Changing a nanobody against HUB1

The target is the ubiquitin-like modifier HUB1 from Sordariales: MIIVTVNDRLGTKAQIPALPSDTIKQFKVMVAMKIGREPHEILLKRQGERPFKDILTLSEYGISNGVQIDLEVDAGD

The starting binder is a nanobody (VHH): QVQLVETGGGLVQAGGSLRLSCAASGNTFGIVAMGWYRQAPGKQRELVAAISSGGVAIYADSVQGRFTISRDNAKNAVYLQMNSLTPEDTAVYFCNAEDIPNLLSDEYPEYWGQGTQVTVSS

Computed backbone of the complex, before any changes:
């Protein structure tokens, strides 16, 4: 089990437990539940890069314990 | 789809404990998380706890350390052990399941139980 930090532009910072084998899509479900959003409303990425692809895993993106990644929330549904 | 059945609610004195159960039936293959939300009268529904199919648990800050979520993958069931209950825990508790039927789709179907009442008397 690893702890991943997600941080948005509004000062939200949350620590989300995960497995390295989780897909980005699975991880988004847990993030969304924790912050009170829907999975389709969020994007996960590194600064200055494209959003992570849903079908890849945390380990495939090199996301390990204590890594911080960017969270974007699209409230303009 | 998926049907969720909650059991275990009831009336308990403050400081007491209850254990909620939720069983999923139907096409459960794509379920990636199950958990519990609660809604008190006049309030919005809020997350209580959720557990992933891989066994990773998250909790609302207000219940951390008092409630424990667990999962039985063979039965497609989740359990919420609620200890040190206070009147502020009084609510209808809803079981929830989050589904990913297709990794290539943007769909995230979710399913809800009918709810079970938990009442904590002072």
């Amino acid at each position: 089990m690893i702890i991943v930090t997600v941080n948005d532009r509004l000062g939200t910072k949350a620590q989300i437990p995960a497995l390295p084998s989780d897909t980005i899509k699975q991880f988004k479900v847990m993030v969304a539940m924790k912050i009170g959003r829907e999975p389709h409303e969020i994007l996960l990425k590194r600064q200055g890069e494209r959003p992570f692809k849903d079908i890849l895993t945390l380990s495939e993106y090199g996301i390990s314990n204590g890594v911080q990644i960017d969270l974007e929330v699209d409230a303009g549904d | 789809q998926v049907q969720l059945v909650e059991t275990g609610g009831g009336l308990v004195q403050a400081g007491g404990s209850l254990r909620l159960s939720c069983a999923a039936s139907g096409n459960t293959f794509g379920i990636v998380a199950m958990g519990w939300y609660r809604q008190a009268p006049g309030k919005q529904r809020e997350l209580v706890a959720a557990i992933s199919s891989g066994g990773v648990a998250i909790y609302a800050d207000s219940v951390q350390g008092r409630f424990t979520i667990s999962r039985d993958n063979a039965k497609n069931a989740v359990y919420l052990q609620m200890n040190s209950l206070t009147p502020e825990d009084t609510a209808v508790y809803f079981c929830n399941a989050e589904d990913i039927p297709n990794l290539l789709s943007d769909e995230y179907p979710e399913y809800w139980g009918q709810g079970t009442q938990v009442t904590v008397s002072s």

Residues are numbered sequentially along each chain, without an antibody numbering scheme. All structures and binding outcomes here are computed predictions, not measurements.

The site centres on a target helix bearing K25, Q26, V29, M30, M33 and K34, flanked by P17, A18 and L19 on one side and P39 and H40 on the other. The binder's CDR2 and framework cover the methionine end of the helix, while CDR1 and CDR3 meet the stretch from K25 to V29. Each round changes the incumbent, the best design so far.

Round 1. Predicted binding affinity following E98Q turns out higher. This CDR3 residue rests against target V29 and M33 before and after. Glutamine keeps glutamate's shape without its charge, which probably makes it easier to bury against these nonpolar side chains. The variant becomes the incumbent.

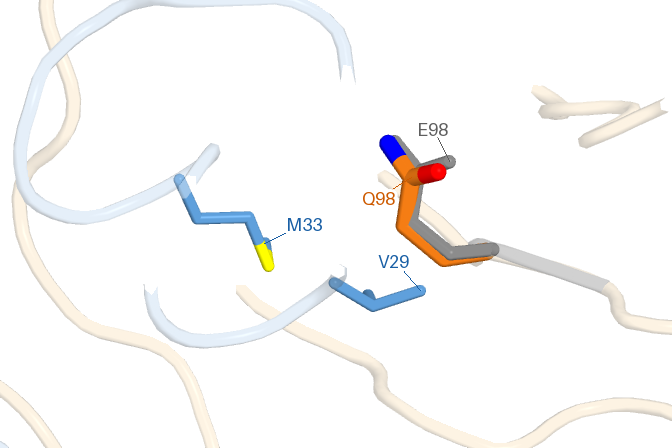
E98Q beside target V29 and M33, with the old side chain gray, the new one orange and target residues blue. These views use one predicted model apiece and draw its polar contacts as dashes; a bond that most other predictions lack is treated as absent in the text.

Round 2. From what the model says, V32E likely has little effect on binding. In CDR1, glutamate keeps valine's contacts with target Q26 and V29 and adds a hydrogen bond to Q26. That gain may be offset as binder Y37 loses target M33 and binder I100 loses target V29. The incumbent stays.

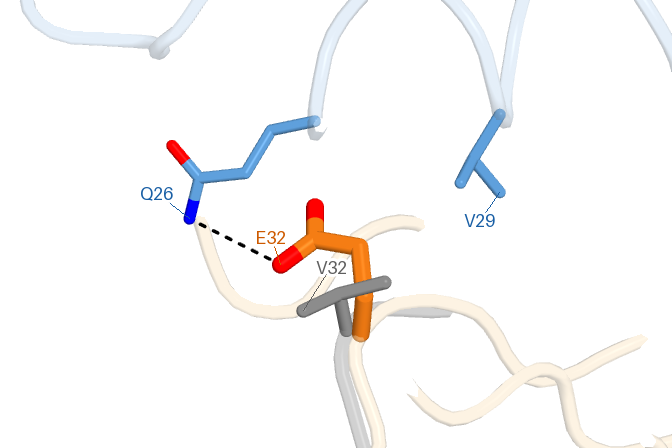
V32E with target Q26 and V29.

Round 3. A change is made to the binder: A50Y. The predicted outcome for binding is a steep decline. Both residues at this CDR2 position touch target M33, but with tyrosine, binder Y37 and L47 lose that methionine and binder V32 loses target V29. The ring probably crowds a pocket that alanine leaves open. The change is dropped.

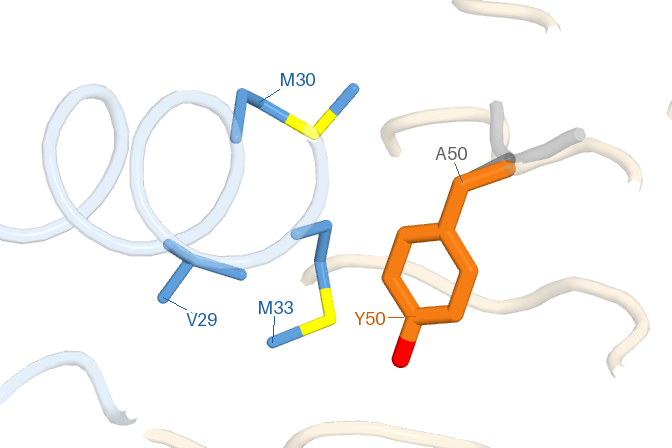
A50Y with target V29, M30 and M33.

Round 4. The V56L variant, modelled in complex with the target, is seemingly no different as a binder. Leucine keeps this CDR2 position against target P17, A18 and L19 and also reaches M1. Extra contact at this edge apparently adds little, so valine stays.

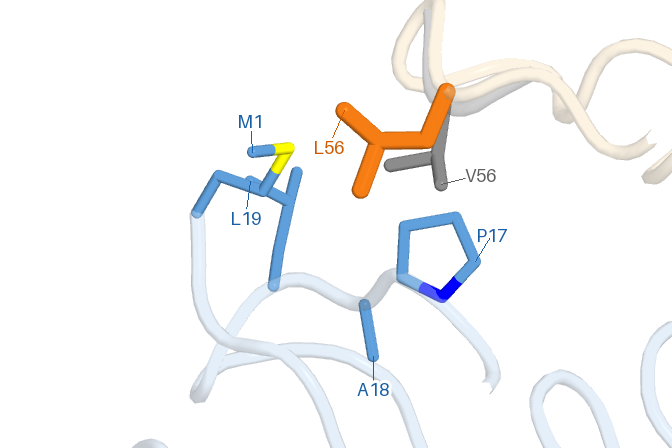
V56L with target M1, P17, A18 and L19.

Round 5. Predicted affinity following E107D is essentially unchanged. The CDR3 glutamate only grazes target K25, and the shorter aspartate has no lasting contact, so there seems to be little to lose. The incumbent stands.

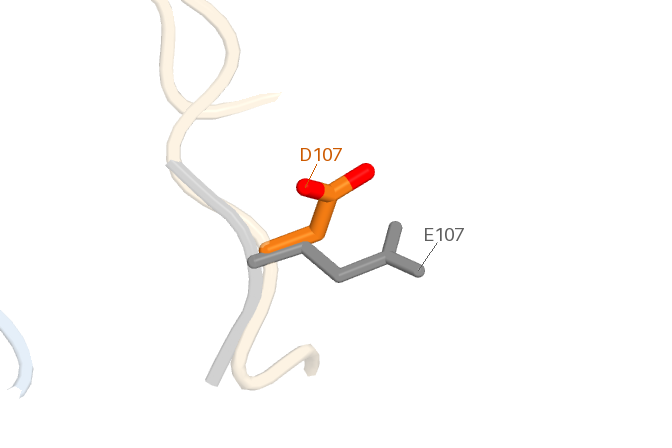
E107D, with no target residue close enough to draw.

Round 6. According to the model, I58F+S105D+Y108L likely diminishes binding greatly. In CDR2, F58 adds target M33 to isoleucine's contacts. In CDR3, D105 keeps the backbone hydrogen bond to target K25, while L108 loses target H40. Target K34 also loses its hydrogen bond to the binder's Y59 backbone and its salt bridge to binder D61. The phenyl ring may disturb that end of the interface, but no change is isolated, and none is kept.

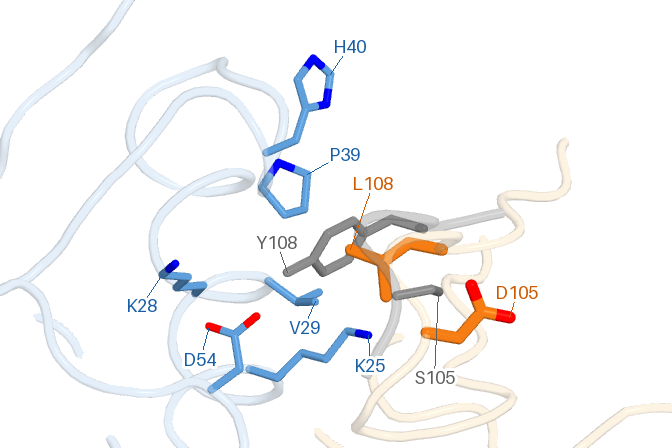
Y108L and S105D with target K25, K28, V29, P39, H40 and D54.

Round 7. The binder receives N102D, and the predicted outcome is no real change. This CDR3 residue hydrogen bonds to target K25 through its backbone, which aspartate supplies as well as asparagine does. The incumbent remains.

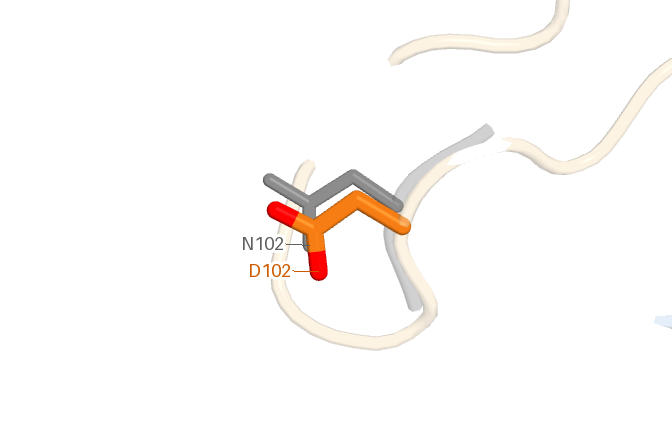
N102D, with no target residue near enough to show.

Round 8. Modelled with the target, the P109L variant seemingly binds about as well as the incumbent. Neither side chain at this CDR3 position keeps contact with the target. Binder E107 gains a backbone hydrogen bond to target K25, to no evident benefit, and proline stays.

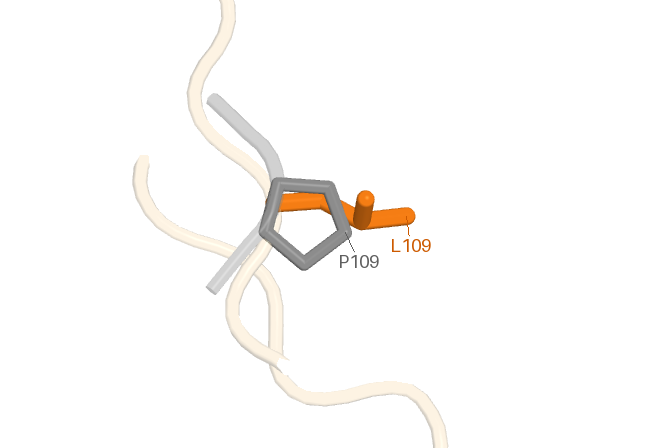
P109L, with no target residue within drawing distance.

Round 9. Predicted affinity following S52D+N96L+D106L turns out far lower. In the incumbent, S52 in CDR2 lies against target M30, while in CDR3, N96 brushes target M33 and D106 touches target H40. The variant cannot be placed reliably, so its contacts offer no explanation. A charge against M30 could be costly, but that is conjecture. All three are discarded.

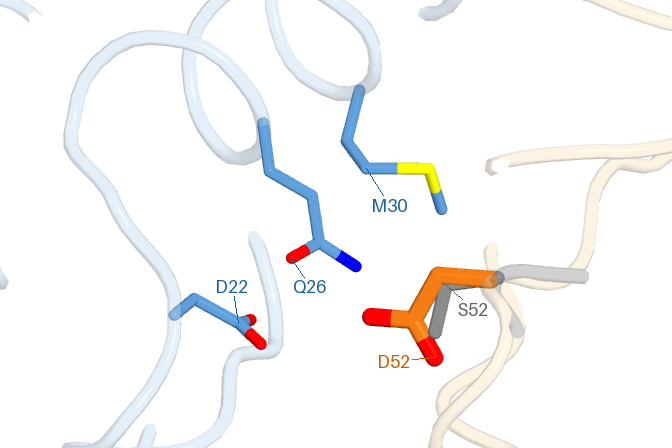
S52D, laid onto the earlier design's pose, with target D22, Q26 and M30.

Round 10. From what the model says, L104R+S105G+E110S likely enhances binding. All three lie in CDR3. R104 settles against target I55, which leucine only skimmed, and G105 keeps the backbone hydrogen bond to target K25. S110 removes a negative charge that sat near target E38. Better packing and less repulsion may both help, although binder Y108 loses target H40 and the credit cannot be divided. This becomes the incumbent.

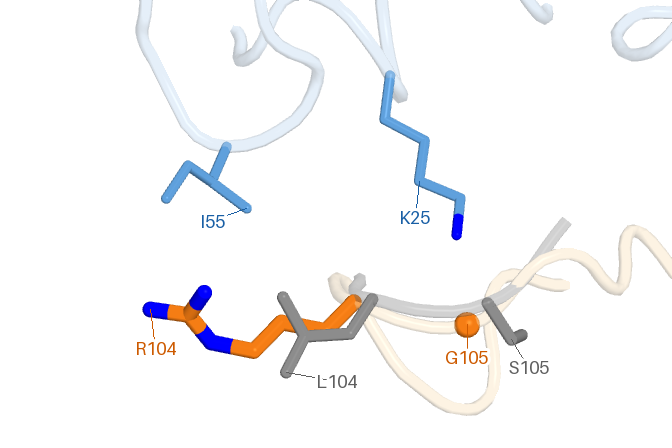
L104R and S105G with target K25 and I55.

Round 11. The binder receives A50L+S52G+I100T, and the predicted outcome is a sharp decline. L50 still touches target M33, but binder Y37, L47 and Q98 lose it, echoing the apparent crowding in round 3. G52 nearly lets go of target M30. In CDR3, T100 keeps target K25 but gives up isoleucine's contacts with Q26 and V29. Any of these could contribute, and the incumbent stays.

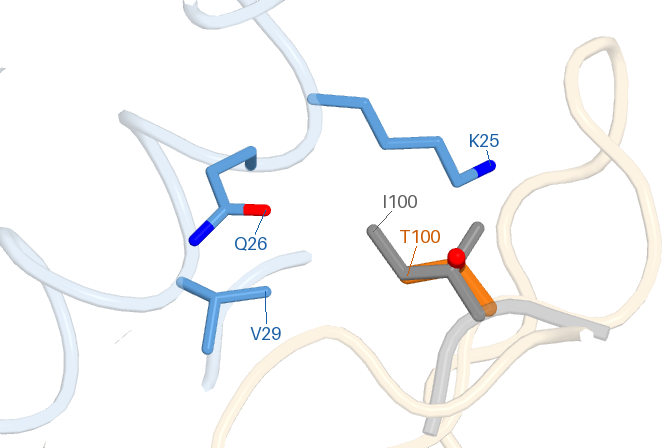
I100T with target K25, Q26 and V29.

Round 12. The V56A variant, modelled in the complex, is seemingly neither stronger nor weaker. Alanine loses target A18 and L19 but touches M1 and P17. Together with round 4, this suggests that size matters little here. Valine is retained.

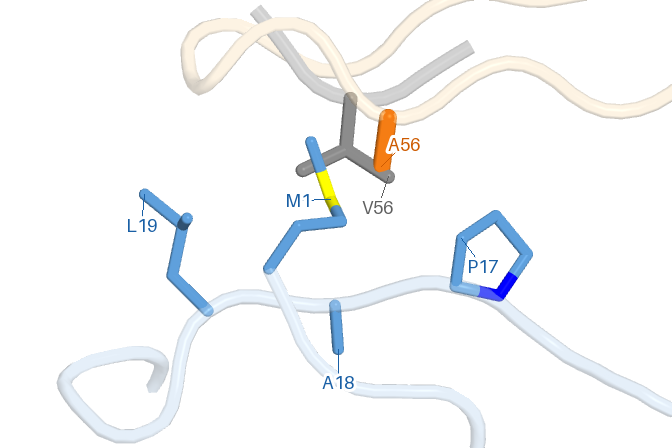
V56A with target M1, P17, A18 and L19.

Round 13. Predicted affinity following S52F+G105A+Y108W turns out lower. F52 spreads from target M30 onto Q26, V29 and M33, W108 adds target K28 and H40, and A105 keeps the backbone bond. However, binder I58 loses target M30 and K34, and binder V32 loses target V29. The larger rings may displace useful neighbours. The set is dropped.

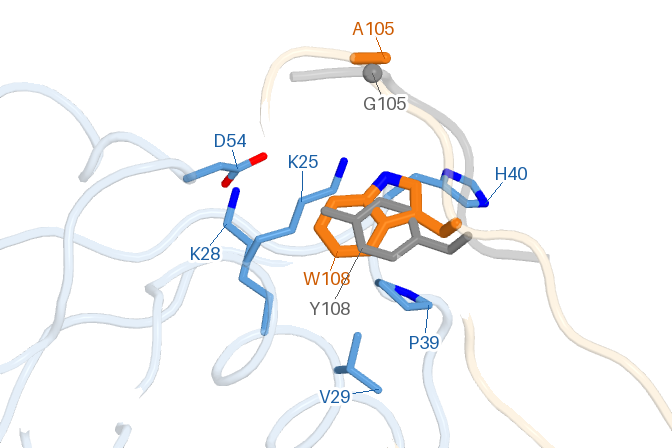
Y108W and G105A with target K25, K28, V29, P39, H40 and D54.

Round 14. By the model's account, F29S likely leaves binding about the same. This CDR1 position makes no sustained target contact with either side chain, which probably explains why losing a whole ring matters so little. The incumbent stands.

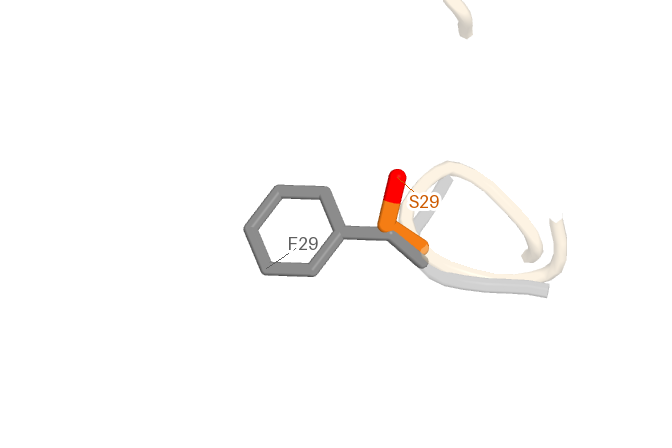
F29S, with no target residue close enough to draw.

Round 15. The binder receives V32I+G54L+Y108I, and the predicted outcome is a decline. I32 and I108 keep their predecessors' contacts, and L54 in CDR2 now leans on target L19. Yet binder N102 and L103 lose their backbone hydrogen bonds to target K25, and binder I100 loses target V29. CDR3 seems to loosen, though the responsible change is unclear. None is kept.

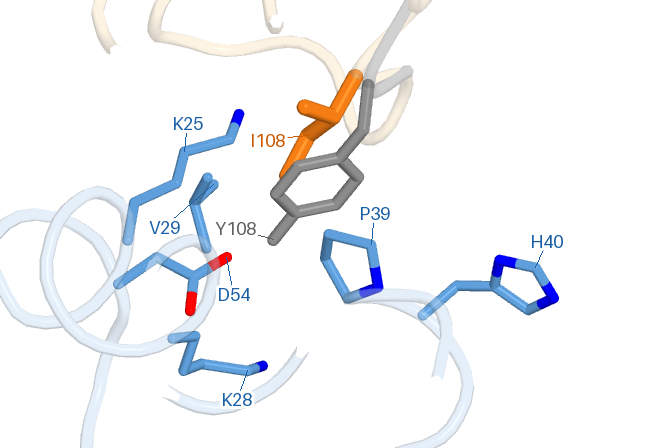
Y108I with target K25, K28, V29, P39, H40 and D54.

Round 16. Modelled with the target, the A57M variant is seemingly no different in strength. Alanine and methionine at this CDR2 position both merely graze target P17, so the longer chain apparently finds nothing to grip. Alanine stays.

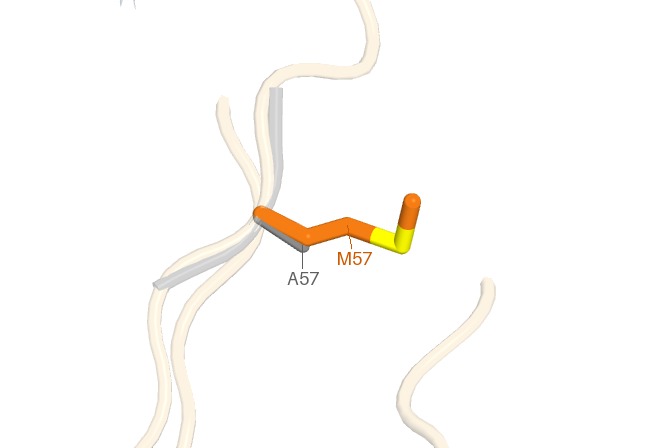
A57M, with no target residue near enough to show.

Round 17. Predicted affinity following V32N+G54D+I100M turns out much lower. N32 retains only faint contact with target Q26 and V29, and M100 loses both. The binder's new D54 sits near target D22, where like charges may repel. Binder R104 also loses target I55, and binder G105 its bond to target K25. The causes cannot be separated, and the incumbent remains.

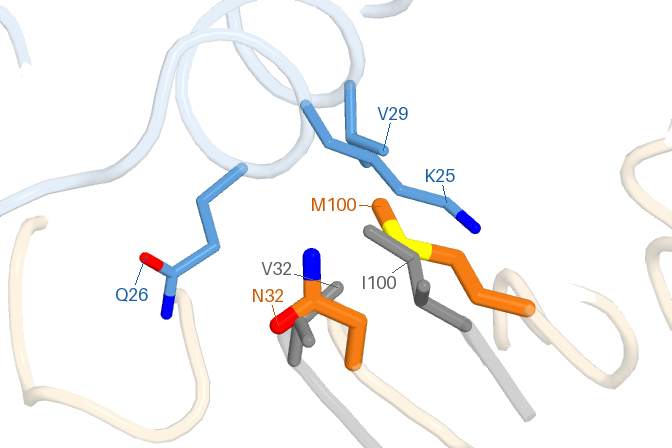
I100M and V32N with target K25, Q26 and V29.

Round 18. From what the model says, V32I+V56T+Q98L likely diminishes binding. T56 keeps valine's contacts and adds target M1, but I32 loses target Q26 and L98 loses target M33. Binder I100 also slips off target Q26 and V29. Greater hydrophobicity at 32 and 98 apparently does not guarantee a better fit. The set is dropped.

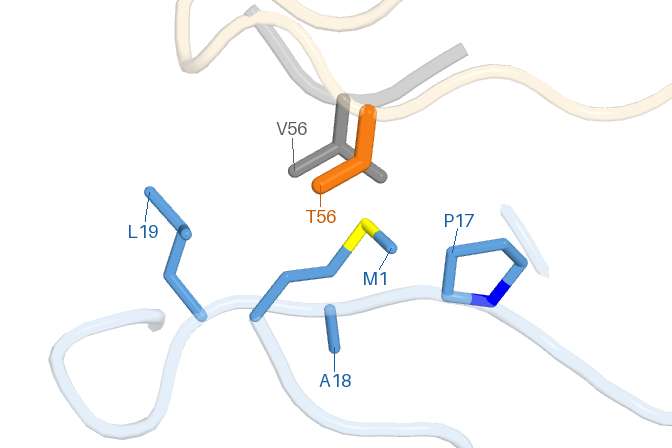
V56T with target M1, P17, A18 and L19.

The best design overall comes from round 10 and carries E98Q+L104R+S105G+E110S. It has a confidently modelled interface and is predicted to bind far better than the start.

Its sequence is: QVQLVETGGGLVQAGGSLRLSCAASGNTFGIVAMGWYRQAPGKQRELVAAISSGGVAIYADSVQGRFTISRDNAKNAVYLQMNSLTPEDTAVYFCNAQDIPNLRGDEYPSYWGQGTQVTVSS

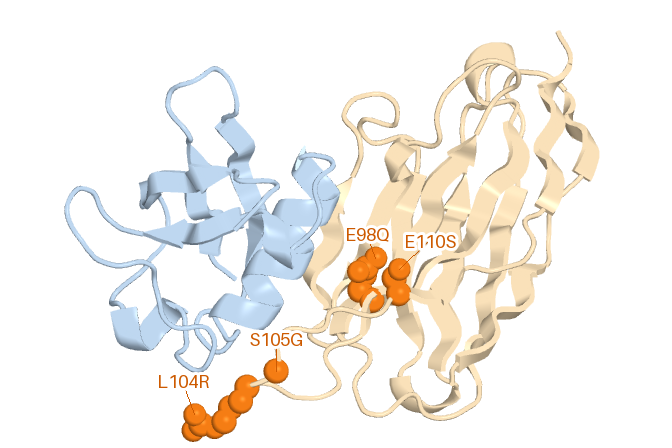
The final complex, with the target pale blue, the binder pale orange and side chains that differ from the start as orange spheres.

What does this target want? The predictions favor a close fit around its V29, M30 and M33. On the binder, that means a small A50 leaving room for Y37 and L47, and neutral glutamine over glutamate at 98. They also favor keeping S52, I58, I100 and Y108, though these were only changed in combinations. Valine suits position 32, with glutamate tolerated.

Target lysines hold the two ends: K25 bonds to the binder backbone at 102, 103 and 105, and K34 to the Y59 backbone and D61 side chain. R104, G105 and S110 are favored as a set. Binder positions 29, 56, 57, 102, 107 and 109 tolerate the substitutions tried. The predictions argue against bulk at 50, against added contacts that displace existing ones and, more tentatively, against acidic residues near target D22 or E38.